# Reading mutations in a minibinder against a BrnT family toxin

The target is a BrnT family toxin from Pseudomonas.

Target sequence: MMNTFRIQYDETSNVANLQQHAGISLADAEAVFYDEGALRLHDHDHDQQPWIIMGLDATRRLLVAAYTHAGPGVVQVTGARIASSHEARQYLEN

Starting binder, the first template: ETPEERLVAVAKQLFLMKAEDDPKLAALVRKAMGKAQRLAEKARTDGQALKEIKKIVKKSKKIVNLIYDGKITNKQLAKKLEKIKGMAKNALN

A model of the two together, with the target as the first chain:
Amino acid sequence: MMNTFRIQYDETSNVANLQQHAGISLADAEAVFYDEGALRLHDHDHDQQPWIIMGLDATRRLLVAAYTHAGPGVVQVTGARIASSHEARQYLEN
Amino acid sequence: ETPEERLVAVAKQLFLMKAEDDPKLAALVRKAMGKAQRLAEKARTDGQALKEIKKIVKKSKKIVNLIYDGKITNKQLAKKLEKIKGMAKNALN
């Protein structure tokens, strides 16, 4: 069975992310959801917190993307950035 | 992609982050890890290449731990990258 999500993002937020994060768009984060080595990180300190996924994009950058549940099988990406050195180490160790 | 290809890509990114203010070291990272990337690609179909890239991945993970722990200088990293470059070069021949 495919582990396929419908992935969406707001275009204004996509452009803002490009400007804030060294040319990384929210569109770039789509490939992260299909990385077999991706780590899904959840923070349950508060209800409705953005969820976090870390993985490789299509150009082999390790990204950290924030997303929310937008419906059955649909996620909305709200942020994306280059992983920190600590996060990269976590990826390598899994 | 194979696990080795993924791990080489991530290790390269971390090494470049360490080298951000050292252009000579950054160039060495790109040379060494570029060769490692080519070896990882060859390892998809070549068992000897697979054996060699696994050694490079293991060494790369140890270097990553040293960087995270703050226990490696740029000179020490350069030495380790020269070793990786040589290992990859020999295995590609």
């Amino acid at each position: 069975m495919m582990n396929t999500f419908r992935i969406q993002y707001d275009e204004t937020s996509n452009v803002a992310n490009l400007q804030q994060h060294a040319g990384i768009s929210l569109a770039d984060a789509e490939a992260v959801f299909y990385d077999e080595g991706a780590l899904r990180l959840h923070d349950h300190d508060h209800d409705q917190q953005p969820w976090i996924i870390m993985g490789l994009d299509a150009t082999r950058r390790l990204l950290v993307a924030a997303y929310t549940h937008a419906g059955p099988g649909v996620v909305q990406v709200t942020g994306a950035r280059i992983a920190s050195s600590h996060e990269a180490r976590q990826y390598l160790e899994n | 992609e194979t696990p080795e290809e993924r791990l080489v890509a991530v290790a390269k990114q971390l090494f470049l982050m360490k080298a951000e203010d050292d252009p000579k070291l950054a160039a060495l990272v790109r040379k060494a890890m570029g060769k490692a990337q080519r070896l990882a690609e060859k390892a998809r179909t070549d068992g000897q290449a697979l054996k060699e890239i696994k050694k490079i991945v293991k060494k790369s993970k140890k270097i990553v731990n040293l960087i995270y722990d703050g226990k490696i200088t740029n000179k020490q990293l350069a030495k380790k990258l020269e070793k990786i470059k040589g290992m990859a070069k020999n295995a590609l021949n």

All structures and binding outcomes here are computer predictions, not measurements.

## 1. L to W at position 14

Q: Is L to W at position 14 predicted to make this binder stickier to the target?

A: No, far less sticky. On the binder's first helix, L14 rests against the target's S85. With tryptophan there, no reliable complex is predicted, perhaps because the large double ring needs more room than this spot offers.

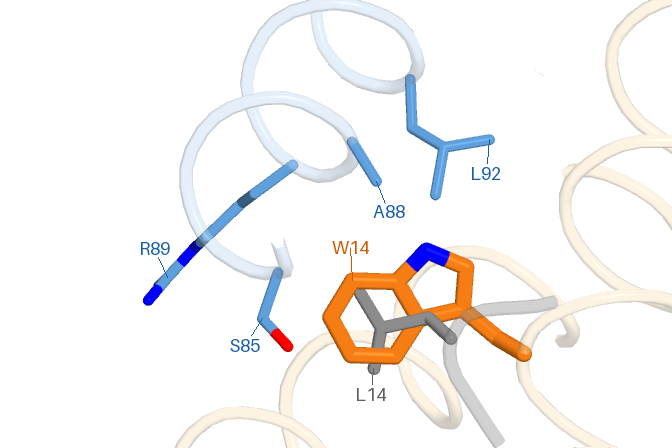
L to W at position 14 near target S85, A88, R89 and L92, with the old side chain gray, the new one orange and target residues blue. Each close-up shows one of several predicted models, with close polar atoms joined by dashes; only those that persist from model to model count as bonds in the text.

## 2. M to L at position 17

Q: With M to L at position 17, is predicted binding stronger or weaker?

A: Much weaker. M17, also on the first helix, lies against target S84 and S85, and the leucine variant has no dependable placement. Both side chains are hydrophobic, so shape may be the issue: methionine is slender and flexible, whereas leucine branches.

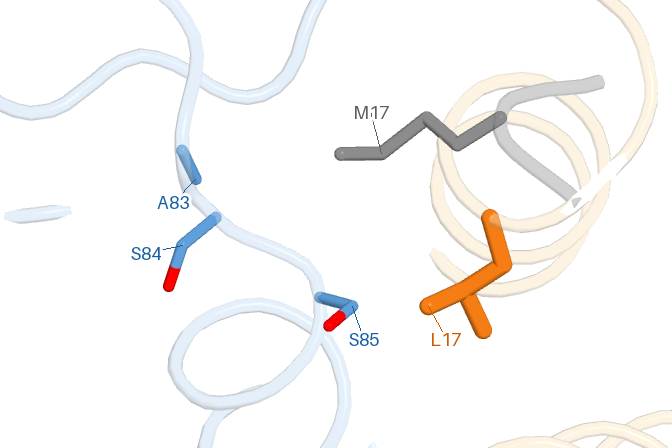
M to L at position 17, overlaid on the template's pose, beside target A83, S84 and S85.

## 3. K to V at position 61

Q: Does K to V at position 61 compromise predicted recognition of the target?

A: Yes, recognition suffers. K61, on the binder's third helix, only grazes target L92, yet the variant's binding arrangement becomes uncertain. So faint a contact does not explain the loss.

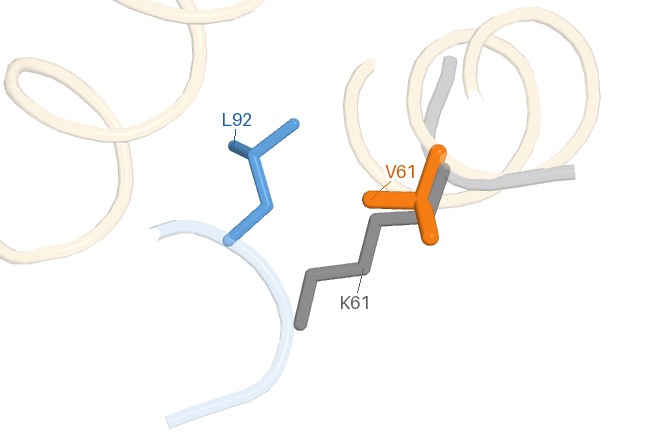
K to V at position 61, with target L92.

## 4. M to H at position 17

Q: Does M to H at position 17 give a weaker or stronger predicted partner for the target?

A: Weaker, it appears. Methionine's contact with target S84 and S85 gives way to an uncertain fit. A rigid, polar ring may follow this surface less well than a pliable chain.

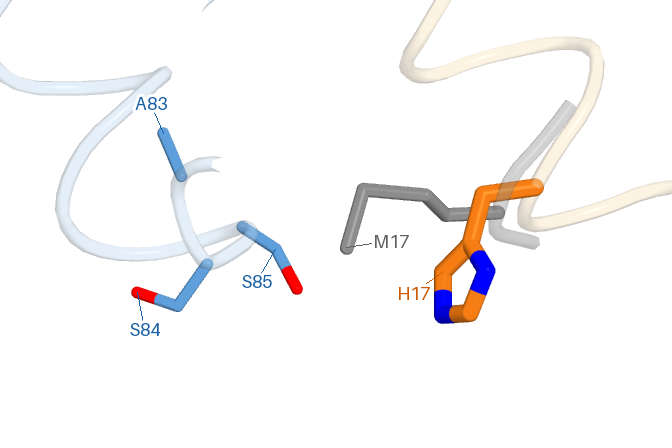
M to H at position 17, with target A83, S84 and S85.

## 5. M to F at position 17

Q: Where does M to F at position 17 land relative to the template in predicted binding?

A: Below it. Phenylalanine keeps the position hydrophobic, but no trustworthy fit replaces methionine's against target S84 and S85. Together with leucine and histidine, this suggests that an unbranched, flexible chain matters here.

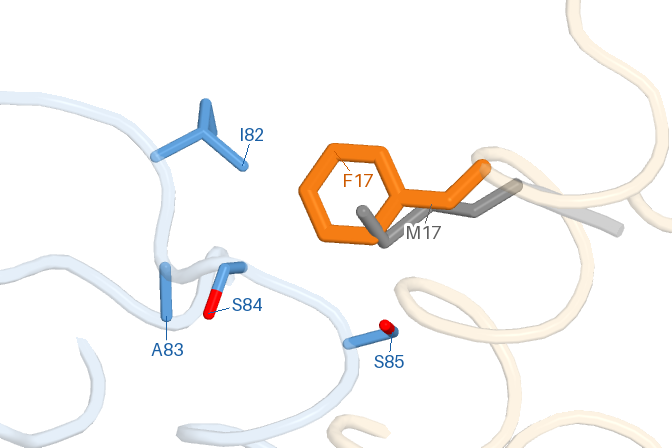
M to F at position 17, with target I82 through S85.

## 6. L to M at position 7, N to W at position 65

Q: Should we expect L to M at position 7 plus N to W at position 65 to bind worse than the template?

A: Yes, far worse. In the template, first-helix L7 touches target L92, and third-helix N65 hydrogen-bonds to target R89. The variant cannot be placed reliably. Altered hydrophobic packing or a bulky ring replacing a small amide could be responsible, but the two effects cannot be separated.

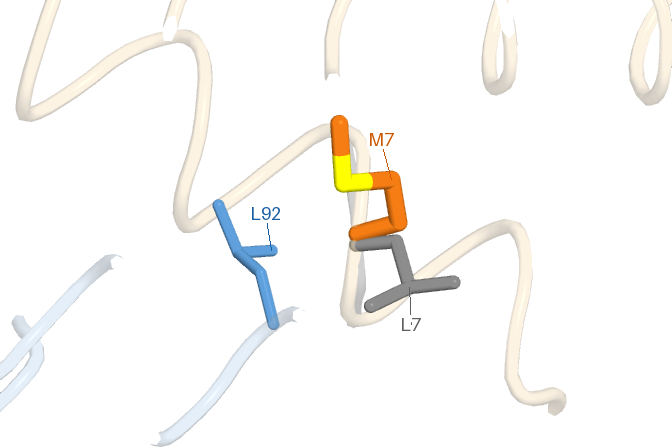
L to M at position 7, with target L92.

## 7. Y to R at position 68

Q: Is Y to R at position 68 expected to make the binder stickier?

A: No, far less sticky. Y68, on the third helix, hydrogen-bonds to target H86 and leans on both H86 and R89. Arginine yields no convincing complex, plausibly because it brings a positive charge close to that of R89.

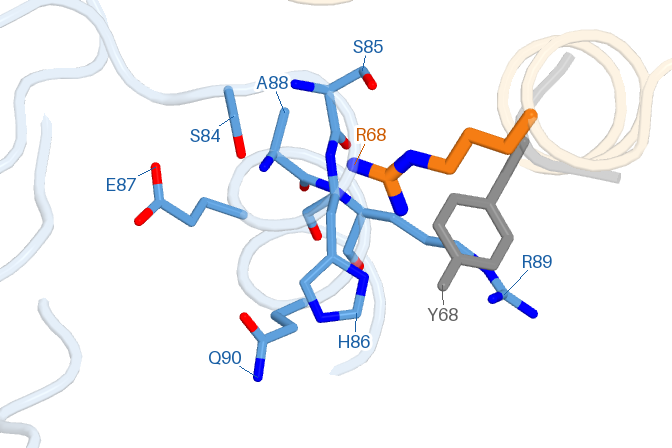
Y to R at position 68, overlaid on the template's pose, with target S84 through Q90.

## 8. L to K at position 7, V to N at position 10

Q: Do L to K at position 7 and V to N at position 10 compromise modelled recognition?

A: Yes, severely. Binder V10 nestles among target L56, L62, A88, Y91 and L92, while binder L7, a turn away, also meets L92. The variant has no clear bound position. Burying charged or polar groups in this hydrophobic patch is probably costly, though neither mutation is tested alone.

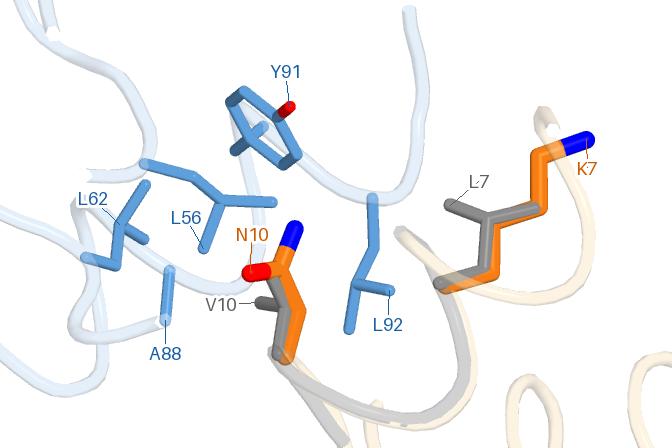
L to K at position 7 and V to N at position 10, overlaid on the template's pose, with target L56, L62, A88, Y91 and L92.

## 9. Q to R at position 13

Q: With Q to R at position 13, is the binder predicted to be a weaker or stronger partner?

A: Much weaker, it appears. First-helix Q13 sits against target L62 and hydrogen-bonds to its backbone. Such a bond demands precise geometry, which the longer arginine may be unable to supply, and no reliable complex emerges.

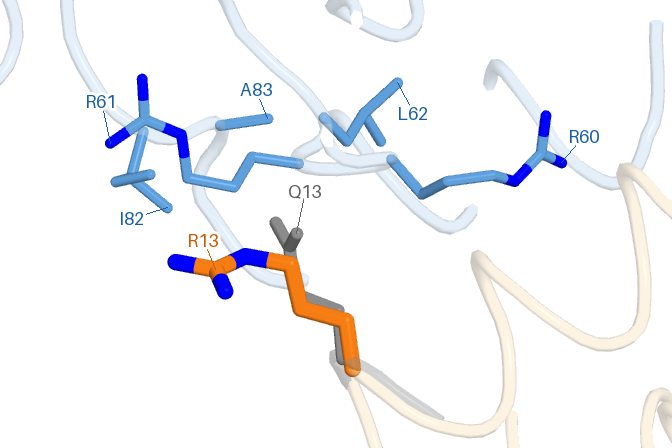
Q to R at position 13, with target R60, R61, L62, I82 and A83.

## 10. Q to L at position 13

Q: Where does predicted binding land, relative to the template, with Q to L at position 13?

A: Far below it. Leucine's side chain cannot make glutamine's hydrogen bond to the backbone of target L62. The variant's placement is uncertain, which suggests that hydrophobic contact alone is no substitute.

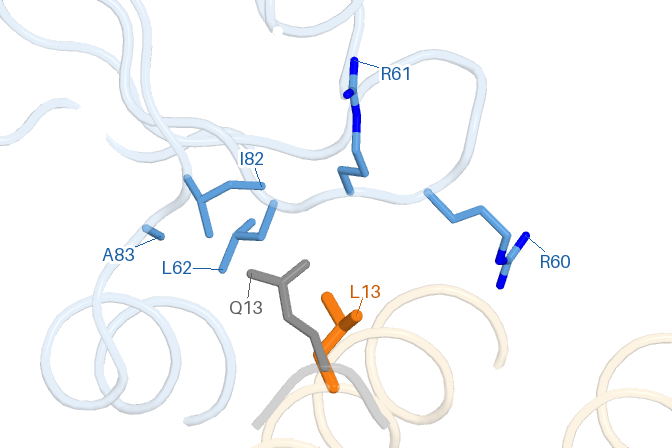
Q to L at position 13, with target R60, R61, L62, I82 and A83.

## 11. R to M at position 6

Q: Is the variant with R to M at position 6 expected to bind worse than the template?

A: Yes, much worse. First-helix R6 forms a salt bridge with target E36 and lies against target L56. Methionine could offer the nonpolar contact but not the charge, which may be why no dependable fit is found.

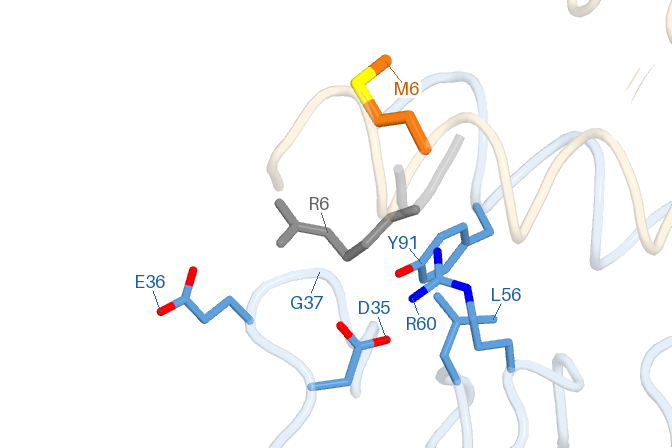
R to M at position 6, overlaid on the template's pose, with target D35, E36, L56 and Y91.

## 12. L to V at position 14

Q: Does L to V at position 14 make the binder stickier in the prediction?

A: Yes, far stickier. Where leucine presses on target S85, valine only brushes S85 and A88. Added contact here does not explain the gain. Given the tryptophan result, a smaller side chain may let the helix seat more comfortably. This variant becomes the template.

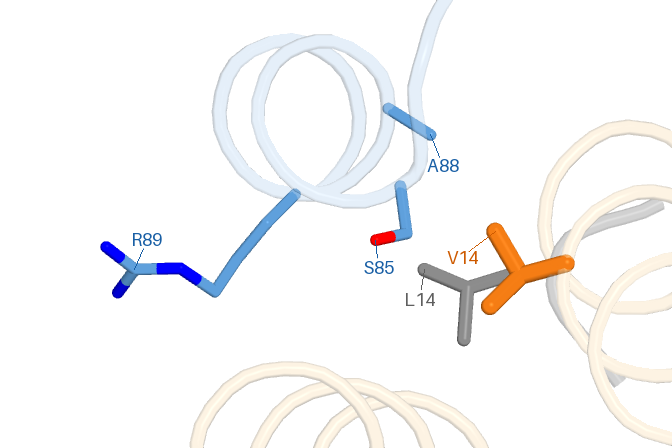
L to V at position 14, with target S85, A88 and R89.

## 13. A to D at position 9

Q: Which word fits predicted binding after A to D at position 9: stronger or weaker?

A: Weaker. First-helix A9 touches target R60. Aspartate keeps that contact and adds a salt bridge, and binder R44 no longer sits near the like-charged R60. These changes look favorable and leave the loss unexplained, although stripping water from aspartate may cost more than the bridge returns. The template keeps A9.

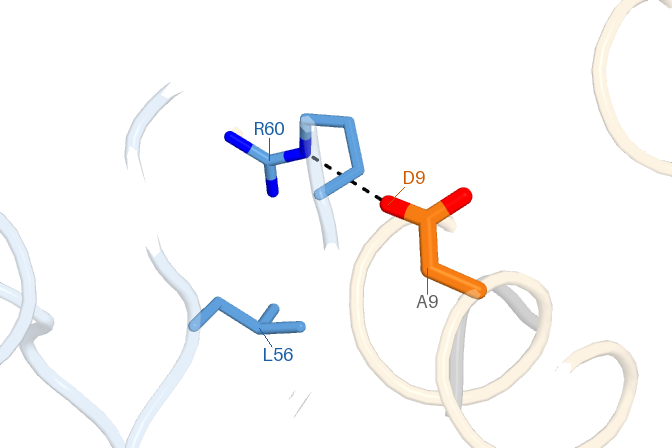
A to D at position 9, with target L56 and R60.

## 14. R to H at position 6, V to F at position 64

Q: Do R to H at position 6 and V to F at position 64 compromise predicted recognition?

A: Yes, badly. In this template, R6 forms salt bridges with target D35 and E36 and touches L56, while third-helix V64 fits against target R89 and L92. The variant has no credible bound arrangement. Histidine is shorter and mostly neutral, and phenylalanine may crowd the site, so either could contribute.

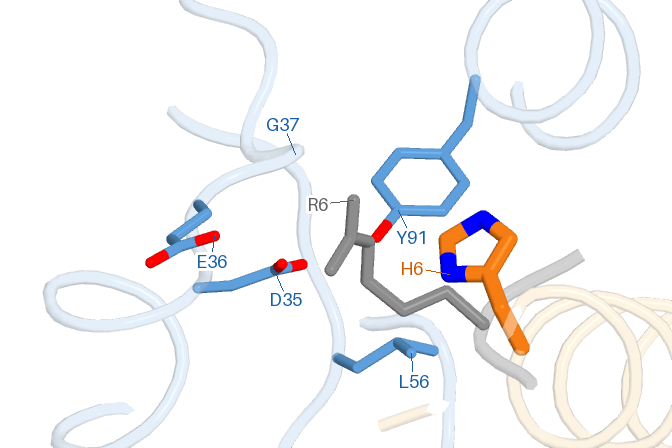
R to H at position 6, with target D35, E36, G37, L56 and Y91.

## 15. Q to S at position 13, Q to Y at position 37

Q: Do Q to S at position 13 and Q to Y at position 37 give a weaker or stronger modelled partner?

A: Far weaker, it appears, with no reliable placement. Serine may be too short to reach the target L62 backbone as Q13 does. Q37, on the binder's second helix, only skims target R60, but an effect of tyrosine cannot be excluded.

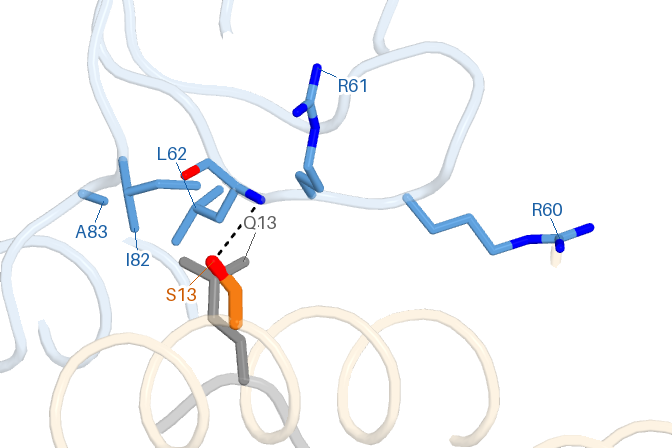
Q to S at position 13, with target R60, R61, L62, I82 and A83.

## 16. E to L at position 1, Y to V at position 68

Q: Where do E to L at position 1 and Y to V at position 68 put predicted binding relative to the template?

A: Far above it. In the binder's opening loop, position 1 trades a salt bridge with target R60 for packing against it. V68 gives up tyrosine's hydrogen bond to target H86, but still contacts H86 and R89 and adds S85.

Elsewhere, binder A9 now meets target L56, binder V14 settles against target S85, and binder D69 forms a salt bridge with target R89. This suggests a snugger overall fit, though neither mutation can take sole credit. Both join V14 in the template.

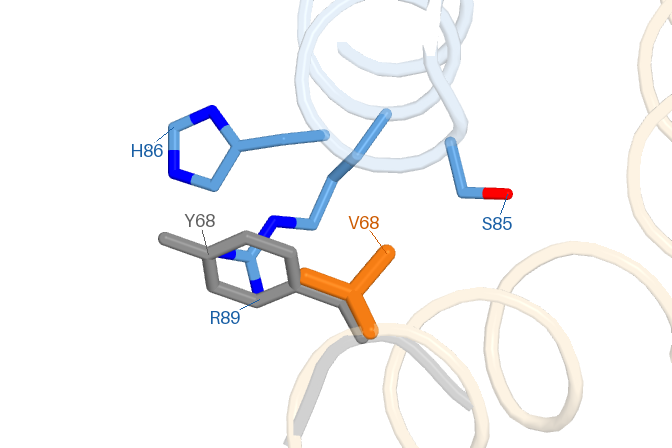
Y to V at position 68, with target S85, H86 and R89.

## 17. V to D at position 64, N to D at position 65

Q: Should we expect V to D at position 64 plus N to D at position 65 to bind worse than the template?

A: Yes, worse. Binder position 64 keeps its contact with target L92 but loses R89. N65 only grazes target R89 and E93 in this template, whereas D65 gains a salt bridge and a backbone hydrogen bond with R89 but sits near the negative E93. Binder V14 also loses its packing against target S85. Repulsion and lost packing may outweigh the new bonds.

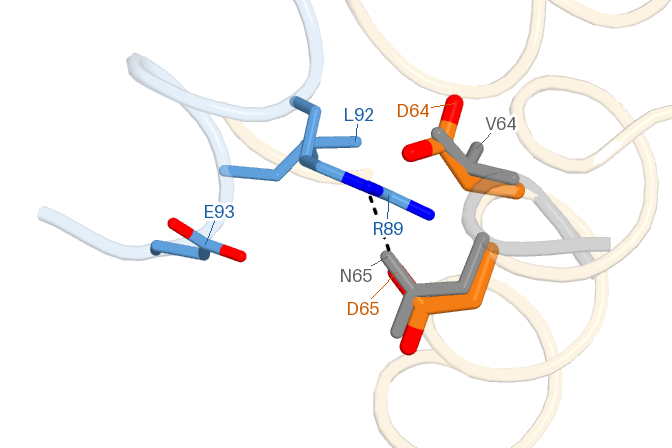
V to D at position 64 and N to D at position 65, with target R89, L92 and E93.

## 18. E to Q at position 5, V to L at position 10

Q: Are E to Q at position 5 and V to L at position 10 predicted to make the binder stickier?

A: No, far less sticky. First-helix position 5 hardly reaches target R60 either way. L10 keeps valine's contacts except target A88. Binder R6 gains a hydrogen bond to target Y91 but stops packing against G37, L56 and Y91. The larger leucine may disturb the helix's seating, though its effect is not isolated.

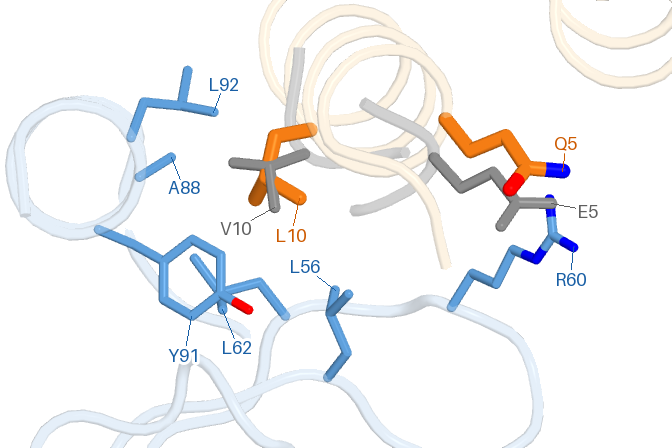
E to Q at position 5 and V to L at position 10, with target L56, R60, L62, A88, Y91 and L92.

## 19. Q to V at position 13, N to Y at position 65

Q: With Q to V at position 13 and N to Y at position 65, is computed binding stronger or weaker?

A: Much weaker. V13 loses the hydrogen bond to the target L62 backbone and only brushes R60 and L62. Y65 lies more fully against target R89 and E93 than asparagine does, and binder M17 gains target S85. However, binder V14 and V64 lose their packing against target S85 and R89, respectively. The missing hydrogen bond is a plausible cause, consistent with the other position 13 variants, but tyrosine may contribute.

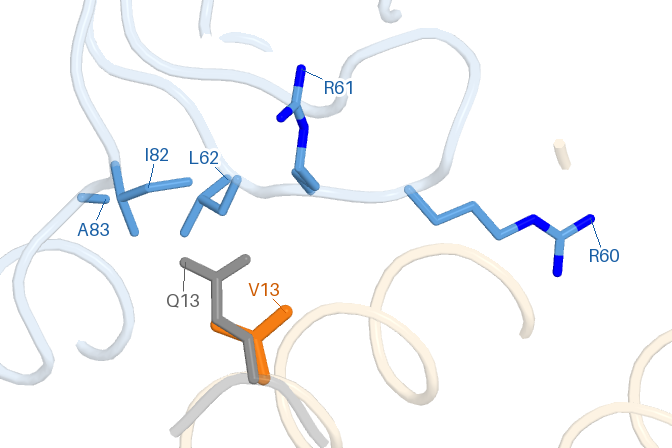
Q to V at position 13, with target R60, R61, L62, I82 and A83.

## What the predictions favor

Variant 16 ranks highest, with predicted binding far better than the start. It carries E to L at position 1, L to V at position 14 and Y to V at position 68.

Its sequence: LTPEERLVAVAKQVFLMKAEDDPKLAALVRKAMGKAQRLAEKARTDGQALKEIKKIVKKSKKIVNLIVDGKITNKQLAKKLEKIKGMAKNALN

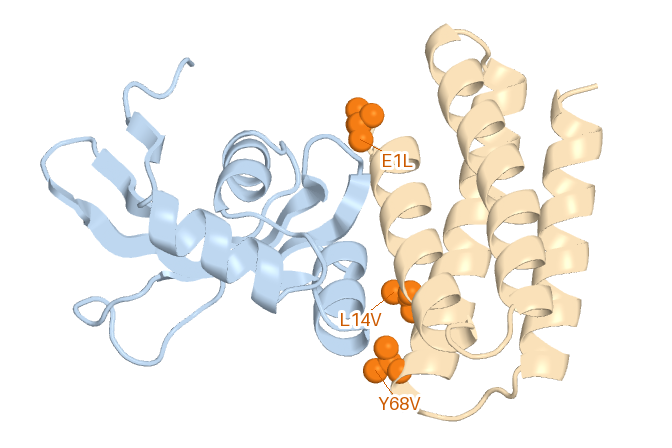
The whole final complex, with the target pale blue, the binder pale orange and side chains that differ from the start as orange spheres.

On the binder's first helix, the predictions favor a compact V10 in the target's hydrophobic patch of L56, L62, A88, Y91 and L92, flanked by nonpolar L7 and a small A9 on the binder. They also favor a positive R6 for target E36, Q13 for the target L62 backbone, a small hydrophobic V14 by target S85, and a flexible M17 by target S84.

On the third helix, the favored design places V64 against target R89 and L92, and V68 against target S85, H86 and R89, with binder D69 offering R89 an opposite charge. V68 is supported only in combination with L1, which rests on target R60.

The predictions argue against bulk at position 14, leucine or rings at 17, arginine at 68, valine at 61, and the tested replacements of R6 and Q13. Paired mutations also caution against polar or larger residues at 10 and 64. An extra salt bridge does not guarantee better predicted binding, as the variants with aspartate at 9 and 65 show.